Side-chain preferences of a minibinder against a YafQ family toxin

The surface that the binder covers is formed by two helices, neighbouring strands and the amino terminus of a YafQ family toxin, part of a type II toxin-antitoxin system from the Terrabacteria group. The binder is a helical protein of 68 residues. All structures and effects on binding described here are computed predictions rather than measurements.

The target sequence is: MKKIIHAGKFDKDLKRMERRGVDVEKLFEVVANLANGLALEPRFEDHPLHGKLANKRDCHISPDWVLIYSIDEKVLVLYRTGSHSELYG

The starting binder is: QELEAARLMQLGLQFGFPNASLERWIRRQFSKLPGGEEAYREYLKRLEEYKKEEEREREREREREREQ

In silico complex, binder last:
């Protein structure tokens, strides 16, 4: 299982999403799968990012709930989570 | 299944901050495993050790601030 690192605003982002009443278990399941090196199912729309976000990935925990992360053989880094407008807008 | 318990333990420790929803989810995952009760008790022991280390680090930070 890969080491999990919290970076950027992830902790604040997660607290904000939890206060909104989202099903945080969906996030825990995705993170567990990523940390174990498992491919995400197509419905998560996992894809690489470019430009200033090169080496990071975007996946959809649910339709308007994004996780921005990076991953290699040893480390999973969690950067941001929230709605598209909050992260990109 | 045994790999699943170790992965759950590592996940819980690596999230590393107070989160009631995470703790409930973690406990529920352990309850589904053979021998999960013992694994959950070991997880709680390690989590407490993690919390103590975090508290020591915060105290060191506060001490440095007072010296400035």
């Amino acid at each position: 299982m890969k080491k999990i690192i919290h970076a950027g605003k992830f902790d604040k982002d997660l607290k904000r999403m939890e206060r909104r009443g989202v099903d945080v278990e969906k996030l825990f399941e995705v993170v567990a799968n990523l940390a174990n090196g498992l491919a995400l199912e197509p419905r998560f729309e996992d894809h690489p990012l470019h430009g200033k976000l090169a080496n990071k990935r975007d996946c959809h925990i649910s339709p308007d709930w994004v996780l921005i992360y990076s991953i290699d053989e040893k480390v999973l880094v969690l950067y941001r989570t929230g709605s598209h407008s909050e992260l990109y807008g | 299944q045994e790999l699943e318990a170790a992965r759950l333990m590592q996940l819980g420790l690596q999230f590393g901050f107070p989160n009631a929803s995470l703790e409930r989810w973690i406990r529920r995952q352990f309850s589904k495993l053979p021998g999960g009760e013992e694994a959950y008790r070991e997880y709680l022991k390690r989590l407490e050790e993690y919390k103590k280390e975090e508290e020591r680090e915060r105290e060191r930070e506060r001490e440095r601030e007072r010296e400035q």

Each variant is built on and compared with the template, meaning the best design so far. Edits always refer to the binder, and target residues are identified as such.

The first variant is Q10W/R28H. Q10, in helix 1, rests against target M1, while R28, in helix 2, forms a salt bridge with target E25. Together the edits lower predicted affinity, and the binder can no longer be placed with confidence. Histidine is shorter than arginine and mostly uncharged, so a lost salt bridge is a plausible cause, although the two edits are not separated.

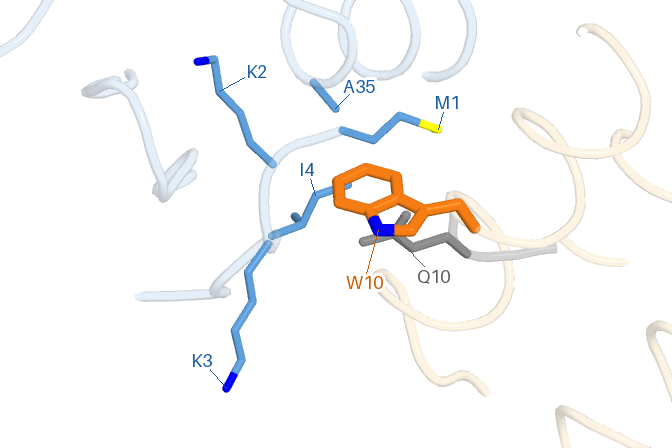
Q10W near target M1, K3 and I4, with the old side chain gray, the new one orange and target residues blue. Only one of the repeated predictions is pictured each time, with dashes for its possible hydrogen bonds; the text counts only contacts that most of the models share.

Q14S/F15Y/N19E changes Q14, which hydrogen-bonds to the backbone of target I4; F15, which lies against target H6, F28 and V31; and the loop residue N19, which hydrogen-bonds to target E18. After these edits, predicted affinity is lower. No reliable pose emerges. Serine may be too short to reach the strand, and the new glutamate may repel target E18.

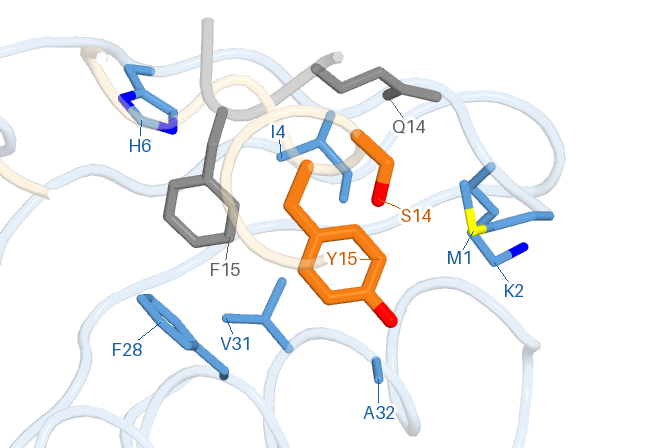
F15Y and Q14S with target I4, H6, F28 and V31.

N19L/W25H replaces the same partner of target E18, along with W25, which extends from helix 2 across target E25, F28, E29 and A32. In the presence of this pair, modelled binding appears diminished. The binder's placement is uncertain, but a small, polar histidine would probably cover less of the target helix than tryptophan does.

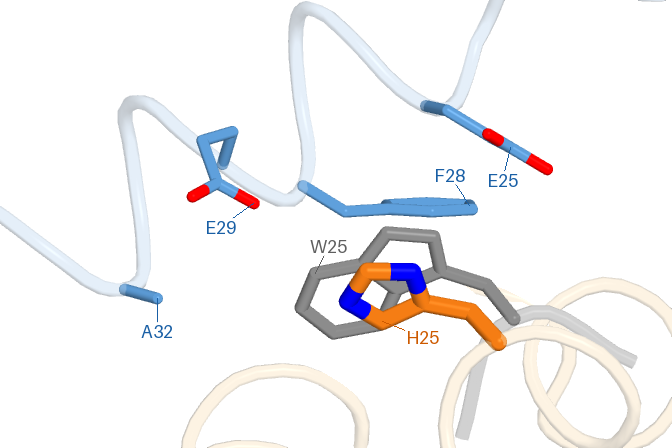
W25H, laid onto the template's pose, with target E25, F28, E29 and A32.

L11I/F15E alters two residues of helix 1: L11, which touches target M1 and A32, and F15, beside target H6, F28 and V31. The combination reduces computed affinity and yields no dependable complex. The cost of burying a charge against nonpolar side chains is a likely reason, though isoleucine may contribute. The starting binder remains the template.

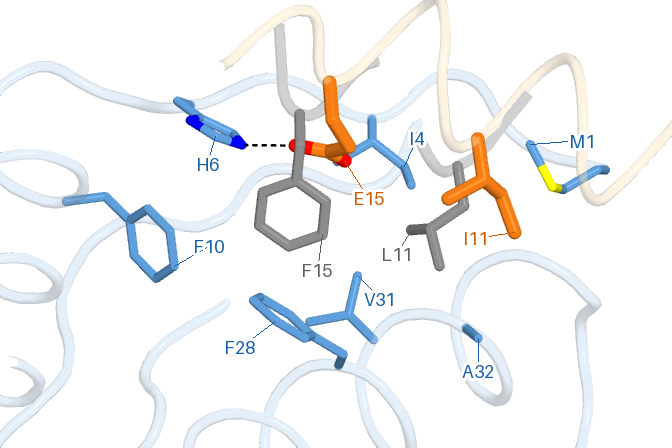
F15E and L11I with target M1, H6, F28, V31 and A32.

G16N/L22F pairs a loop glycine that has no lasting target contact with L22, a helix 2 residue resting on target F28. After the edits, predicted affinity is higher, and this variant becomes the template. N16 stays free of the target, while F22 keeps the contact with target F28. Elsewhere, binder F15 gains target I4 and binder R7 leaves target M1. Packing between two aromatic rings may explain the gain, but an effect of N16 on the loop cannot be excluded.

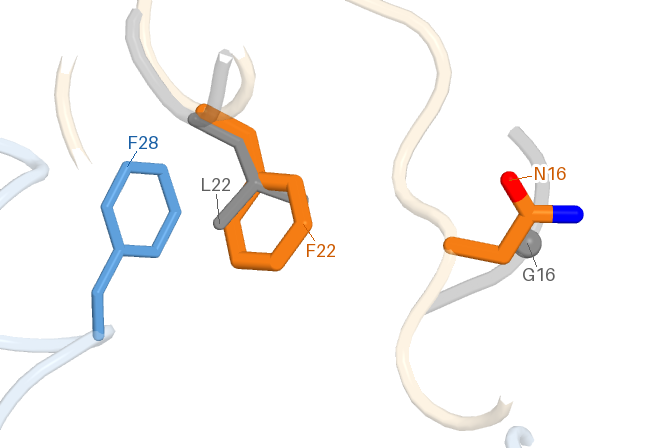
L22F and G16N, shown with target F28.

Q14L/R28L puts leucine in place of Q14, bonded to the backbone of target I4, and R28, paired with target E25. With both leucines present, modelled binding appears greatly diminished, and no trustworthy pose is found. A leucine side chain can make neither interaction, so each helix probably loses a polar anchor.

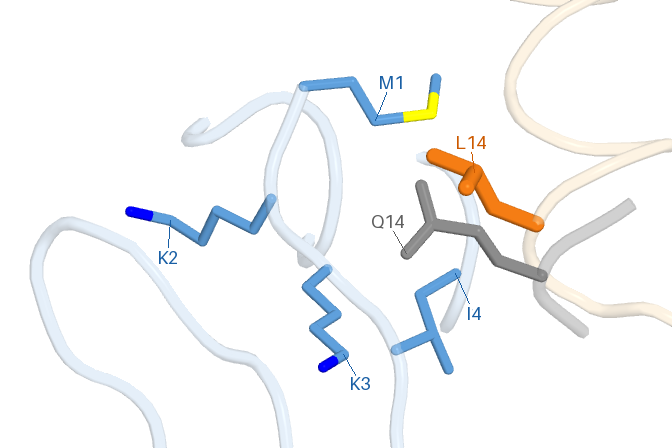
Q14L beside target M1, K2, K3 and I4.

F15M is a single edit. In the template, F15 contacts target I4, H6, F10, F28, V31 and L78, and its backbone hydrogen-bonds to target H6. The edit raises predicted affinity and is carried forward. M15 retains the backbone bond and packs against only target F28 and V31, but binder F17, in the adjoining loop, now reaches target F10, F28 and V31. The slimmer, flexible methionine seems to make room for its neighbour's ring on this hydrophobic patch.

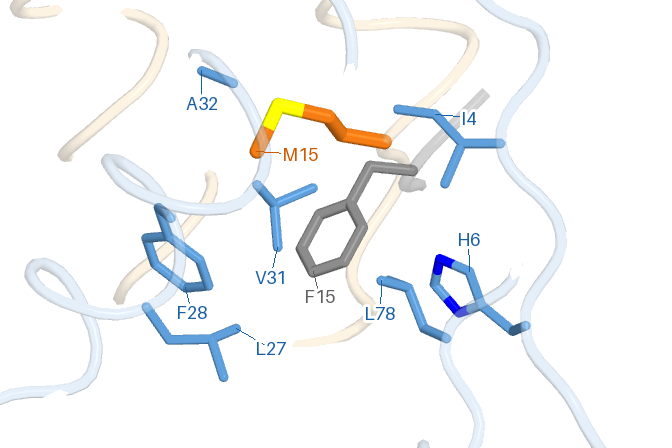
F15M among target I4, H6, F28, V31 and L78.

M9I/N19S changes M9, a helix 1 residue without a stable target contact, and N19, which touches and hydrogen-bonds to target E18. Afterwards, computed affinity is higher, and both edits enter the template. I9 remains off the interface, S19 preserves the hydrogen bond, and binder P18 gains contacts with target D11 and K15. The smaller serine may let the loop settle closer, although its share of the gain is not isolated.

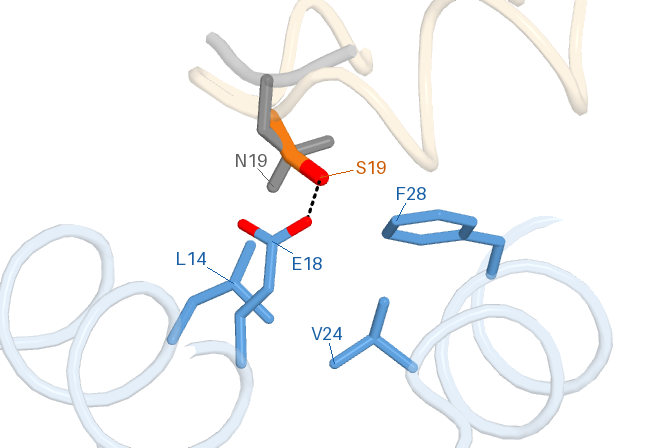
N19S with target L14, E18, V24 and F28.

L11M/F22R replaces the leucine lying on target M1 and A32 and the phenylalanine lying on target F28. In their presence, modelled binding appears much weaker. M11 keeps only target M1, while R22 still meets target F28. Binder M15 picks up target I4 and A32 but loses its backbone bond to target H6; binder Q14 stops packing against target I4, and binder S21 loses its bond to target E18. A charge beside the nonpolar patch, the reshaped position 11, or both may unsettle the wider interface.

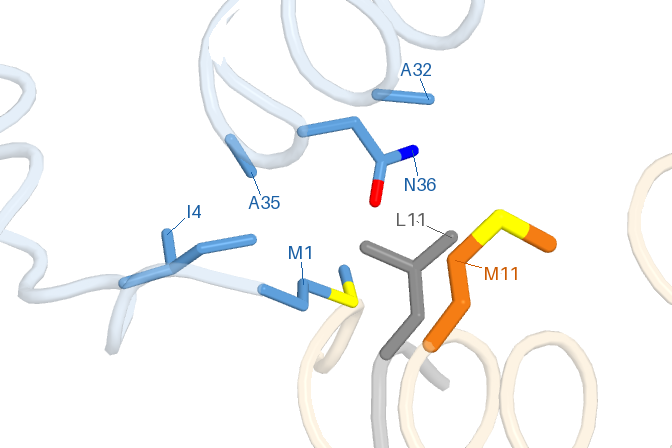
L11M near target M1, I4, A32 and A35.

Q1S/Q10E/S21G changes the terminal Q1, which has no regular partner; Q10, against target M1; and S21 in helix 2, which touches target F28 and hydrogen-bonds to target E18. After these edits, predicted affinity is higher, and all three are kept. S1 stays free, E10 still touches target M1, and G21 bonds to target E18 through its backbone. Glycine may allow a closer approach, and glutamate may suit the lysines near the target's amino terminus, but the contacts do not single out a cause.

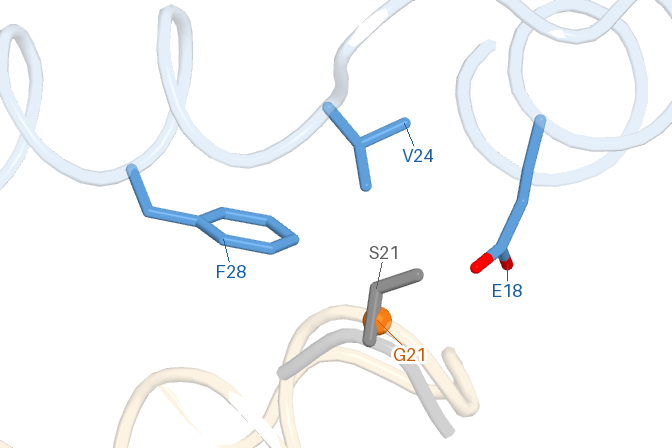
S21G with target E18, V24 and F28.

L11Y places an aromatic ring where leucine contacts target M1 and A32. The edit lowers predicted affinity. Y11 nevertheless touches target M1, I4, V31 and A32 and hydrogen-bonds to the backbone of target F28. Its neighbours rearrange: despite some new contacts, binder M15 loses target V31, and binder F17 loses target H6 and F10. The larger side chain probably wins its contacts at the expense of better packing nearby.

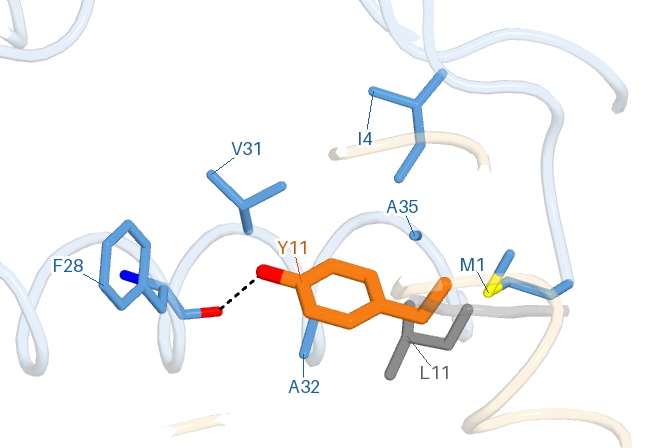
L11Y among target M1, I4, F28, V31 and A32.

L11P/R28E replaces that same leucine, on target M1 and A32, and the arginine paired with target E25. After the edits, computed affinity is far lower, and the binder has no well-defined position. Proline is likely to disrupt helix 1, while glutamate would turn an attraction to target E25 into a repulsion. Either could account for the loss.

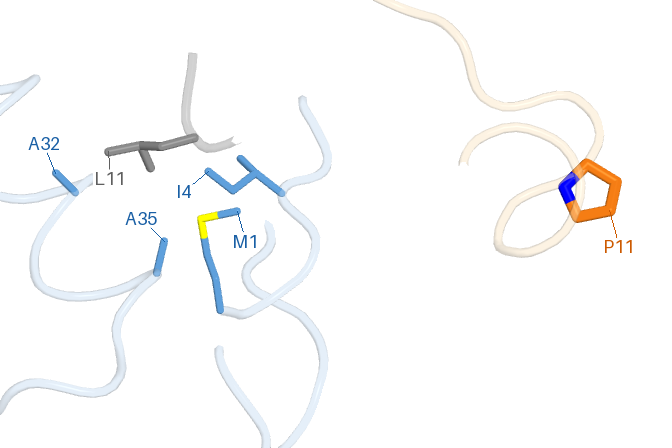
L11P, laid onto the template's pose, with target M1, I4, A32 and A35.

E10W/S19I introduces hydrophobic residues at E10, which touches target M1, and S19, which hydrogen-bonds to target E18. In their presence, modelled binding appears essentially unaffected, and the template is retained. W10 spreads over target M1, K2 and K3, and I19 meets target L14, K15, E18, V24 and F28. The added packing may merely offset the lost hydrogen bond and a lost contact between binder Q14 and target K3.

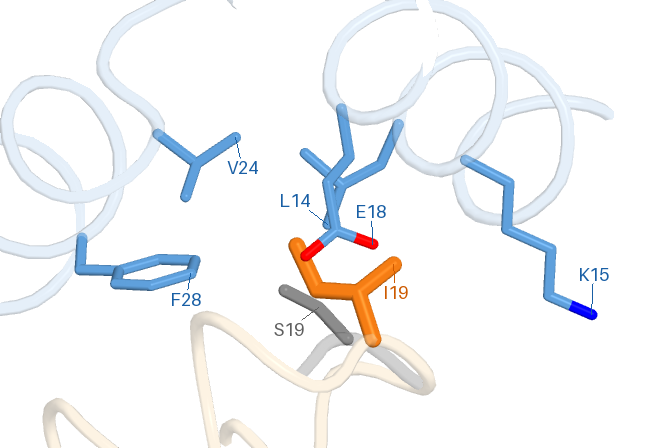
S19I with target L14, K15, E18, V24 and F28.

F22H exchanges the ring resting on target F28 for a smaller, polar one. This reduces predicted affinity. H22 still touches target F28, but binder M15 loses target V31. Since the edit stands alone, it suggests that position 22 needs nonpolar surface, which histidine supplies less well than phenylalanine.

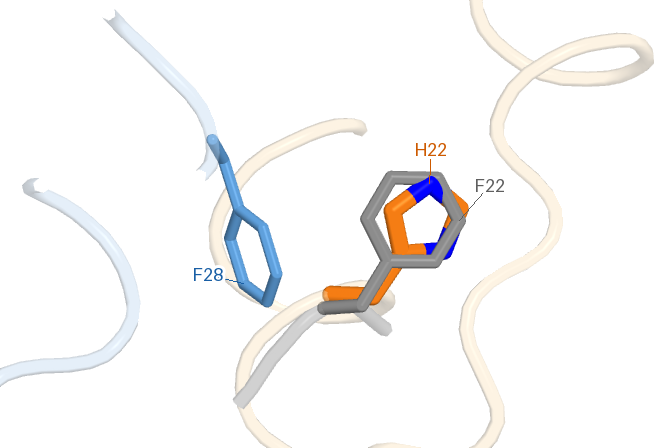
F22H beside target F28.

E10A/W25N shortens E10, on target M1, and W25, which covers target E25, F28 and E29 and hydrogen-bonds to the last of these. Afterwards, predicted affinity is far lower. A10 only grazes target M1, and N25 touches and bonds to target E25 alone. The binder shifts, with its M15 losing target F28 and its F17 losing target F28 and V31. The tryptophan probably helps hold those residues in place, though alanine may share the blame.

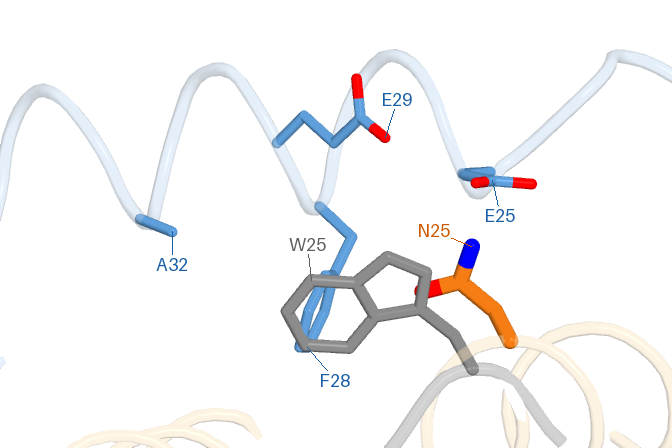
W25N with target E25, F28, E29 and A32.

R7Q/R24H removes two arginines: R7 in helix 1, which just brushes target M1, and R24 in helix 2, which has no persistent contact. With these edits, modelled binding appears about the same, and neither is kept. Q7 has no steady partner and H24 only skims target E25, consistent with both positions being peripheral.

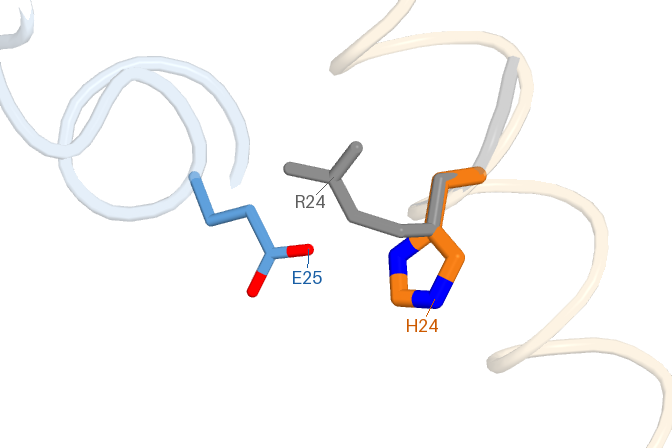
R24H near target E25.

A5K/W25F/K51R changes two residues off the interface, in helices 1 and 3, together with W25, which lies over target E25, F28 and E29. The set lowers computed affinity. F25 touches the same residues but lacks the indole NH that bonded to target E29, while K5 and R51 make no stable contact. The missing hydrogen bond and smaller ring are the likeliest explanation.

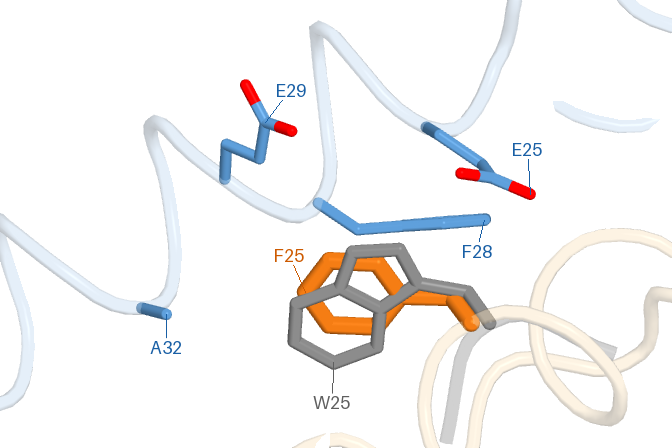
W25F with target E25, F28, E29 and A32.

P18E/K51R combines that helix 3 edit with replacement of the loop proline, which lies against target D11 and K15. After the edits, predicted affinity is about the same, so the template stands. The new glutamate scarcely reaches target K15, and R51 stays off the interface. The proline's contacts seem dispensable, or attraction to the target lysine may compensate for them.

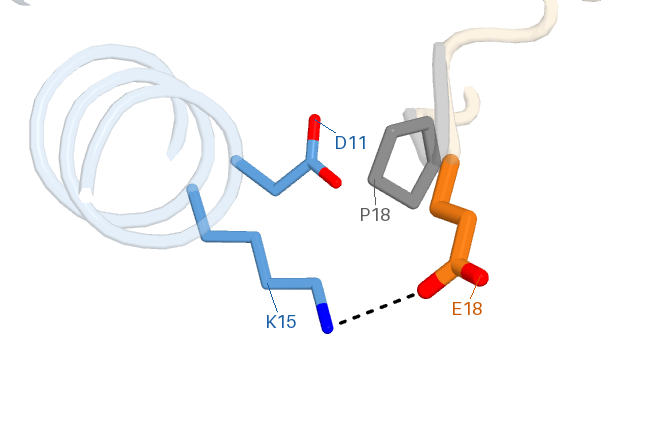
P18E with target D11 and K15.

Q14F/M15Q changes Q14, which lies along target M1, K3 and I4 and bonds to the backbone of the last, and M15, which contacts target F28 and V31 and bonds through its backbone to target H6. In the presence of both edits, modelled binding appears greatly diminished. F14 finds no lasting contact, and Q15 touches only target I4. Reversing the polar and nonpolar character of these neighbours probably mismatches each with the surface it faces.

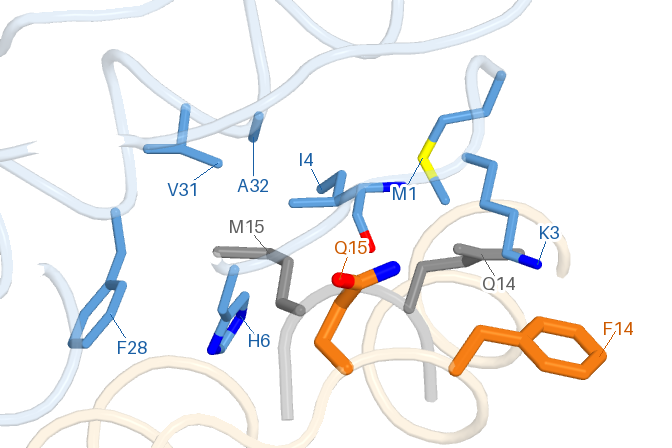
M15Q and Q14F with target M1, K3, I4, H6, F28 and V31.

The best design overall is the template established by Q1S/Q10E/S21G. It carries Q1S/M9I/Q10E/F15M/G16N/N19S/S21G/L22F, has a confidently modelled interface, and is predicted to bind far better than the starting binder.

Its sequence is: SELEAARLIELGLQMNFPSAGFERWIRRQFSKLPGGEEAYREYLKRLEEYKKEEEREREREREREREQ

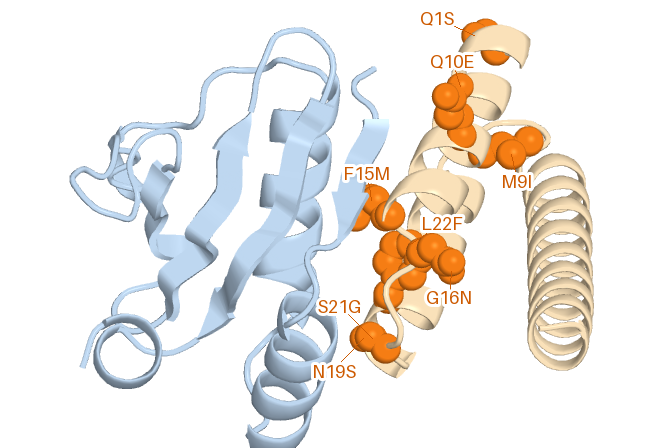
The whole final complex, with the target pale blue, the binder pale orange and side chains that differ from the start as orange spheres.

The predictions favor a binder that covers the hydrophobic patch around target F28 and V31 with side chains that fit alongside one another. On the binder, this means leucine at 11, a flexible methionine at 15 next to F17, phenylalanine at 22, and tryptophan at 25, which both packs and donates a hydrogen bond to target E29. Binder F17 is never edited, so its importance is inferred from its contacts.

Around this core, the predictions favor glutamine at binder position 14, bonding to the backbone of target I4, and arginine at 28, pairing with target E25. Every variant replacing either fares worse, although always with another edit present. Small residues at 19 and 21 suit the approach to target E18, with isoleucine also tolerated at 19, while binder positions 7, 10, 18 and 24 appear more permissive.

The predictions argue against charged or polar side chains in the core, proline within helix 1, acidic residues facing target E18 or E25, and smaller replacements for binder W25. They also disfavor bulk that gains contacts by displacing its neighbours, as tyrosine appears to do at position 11.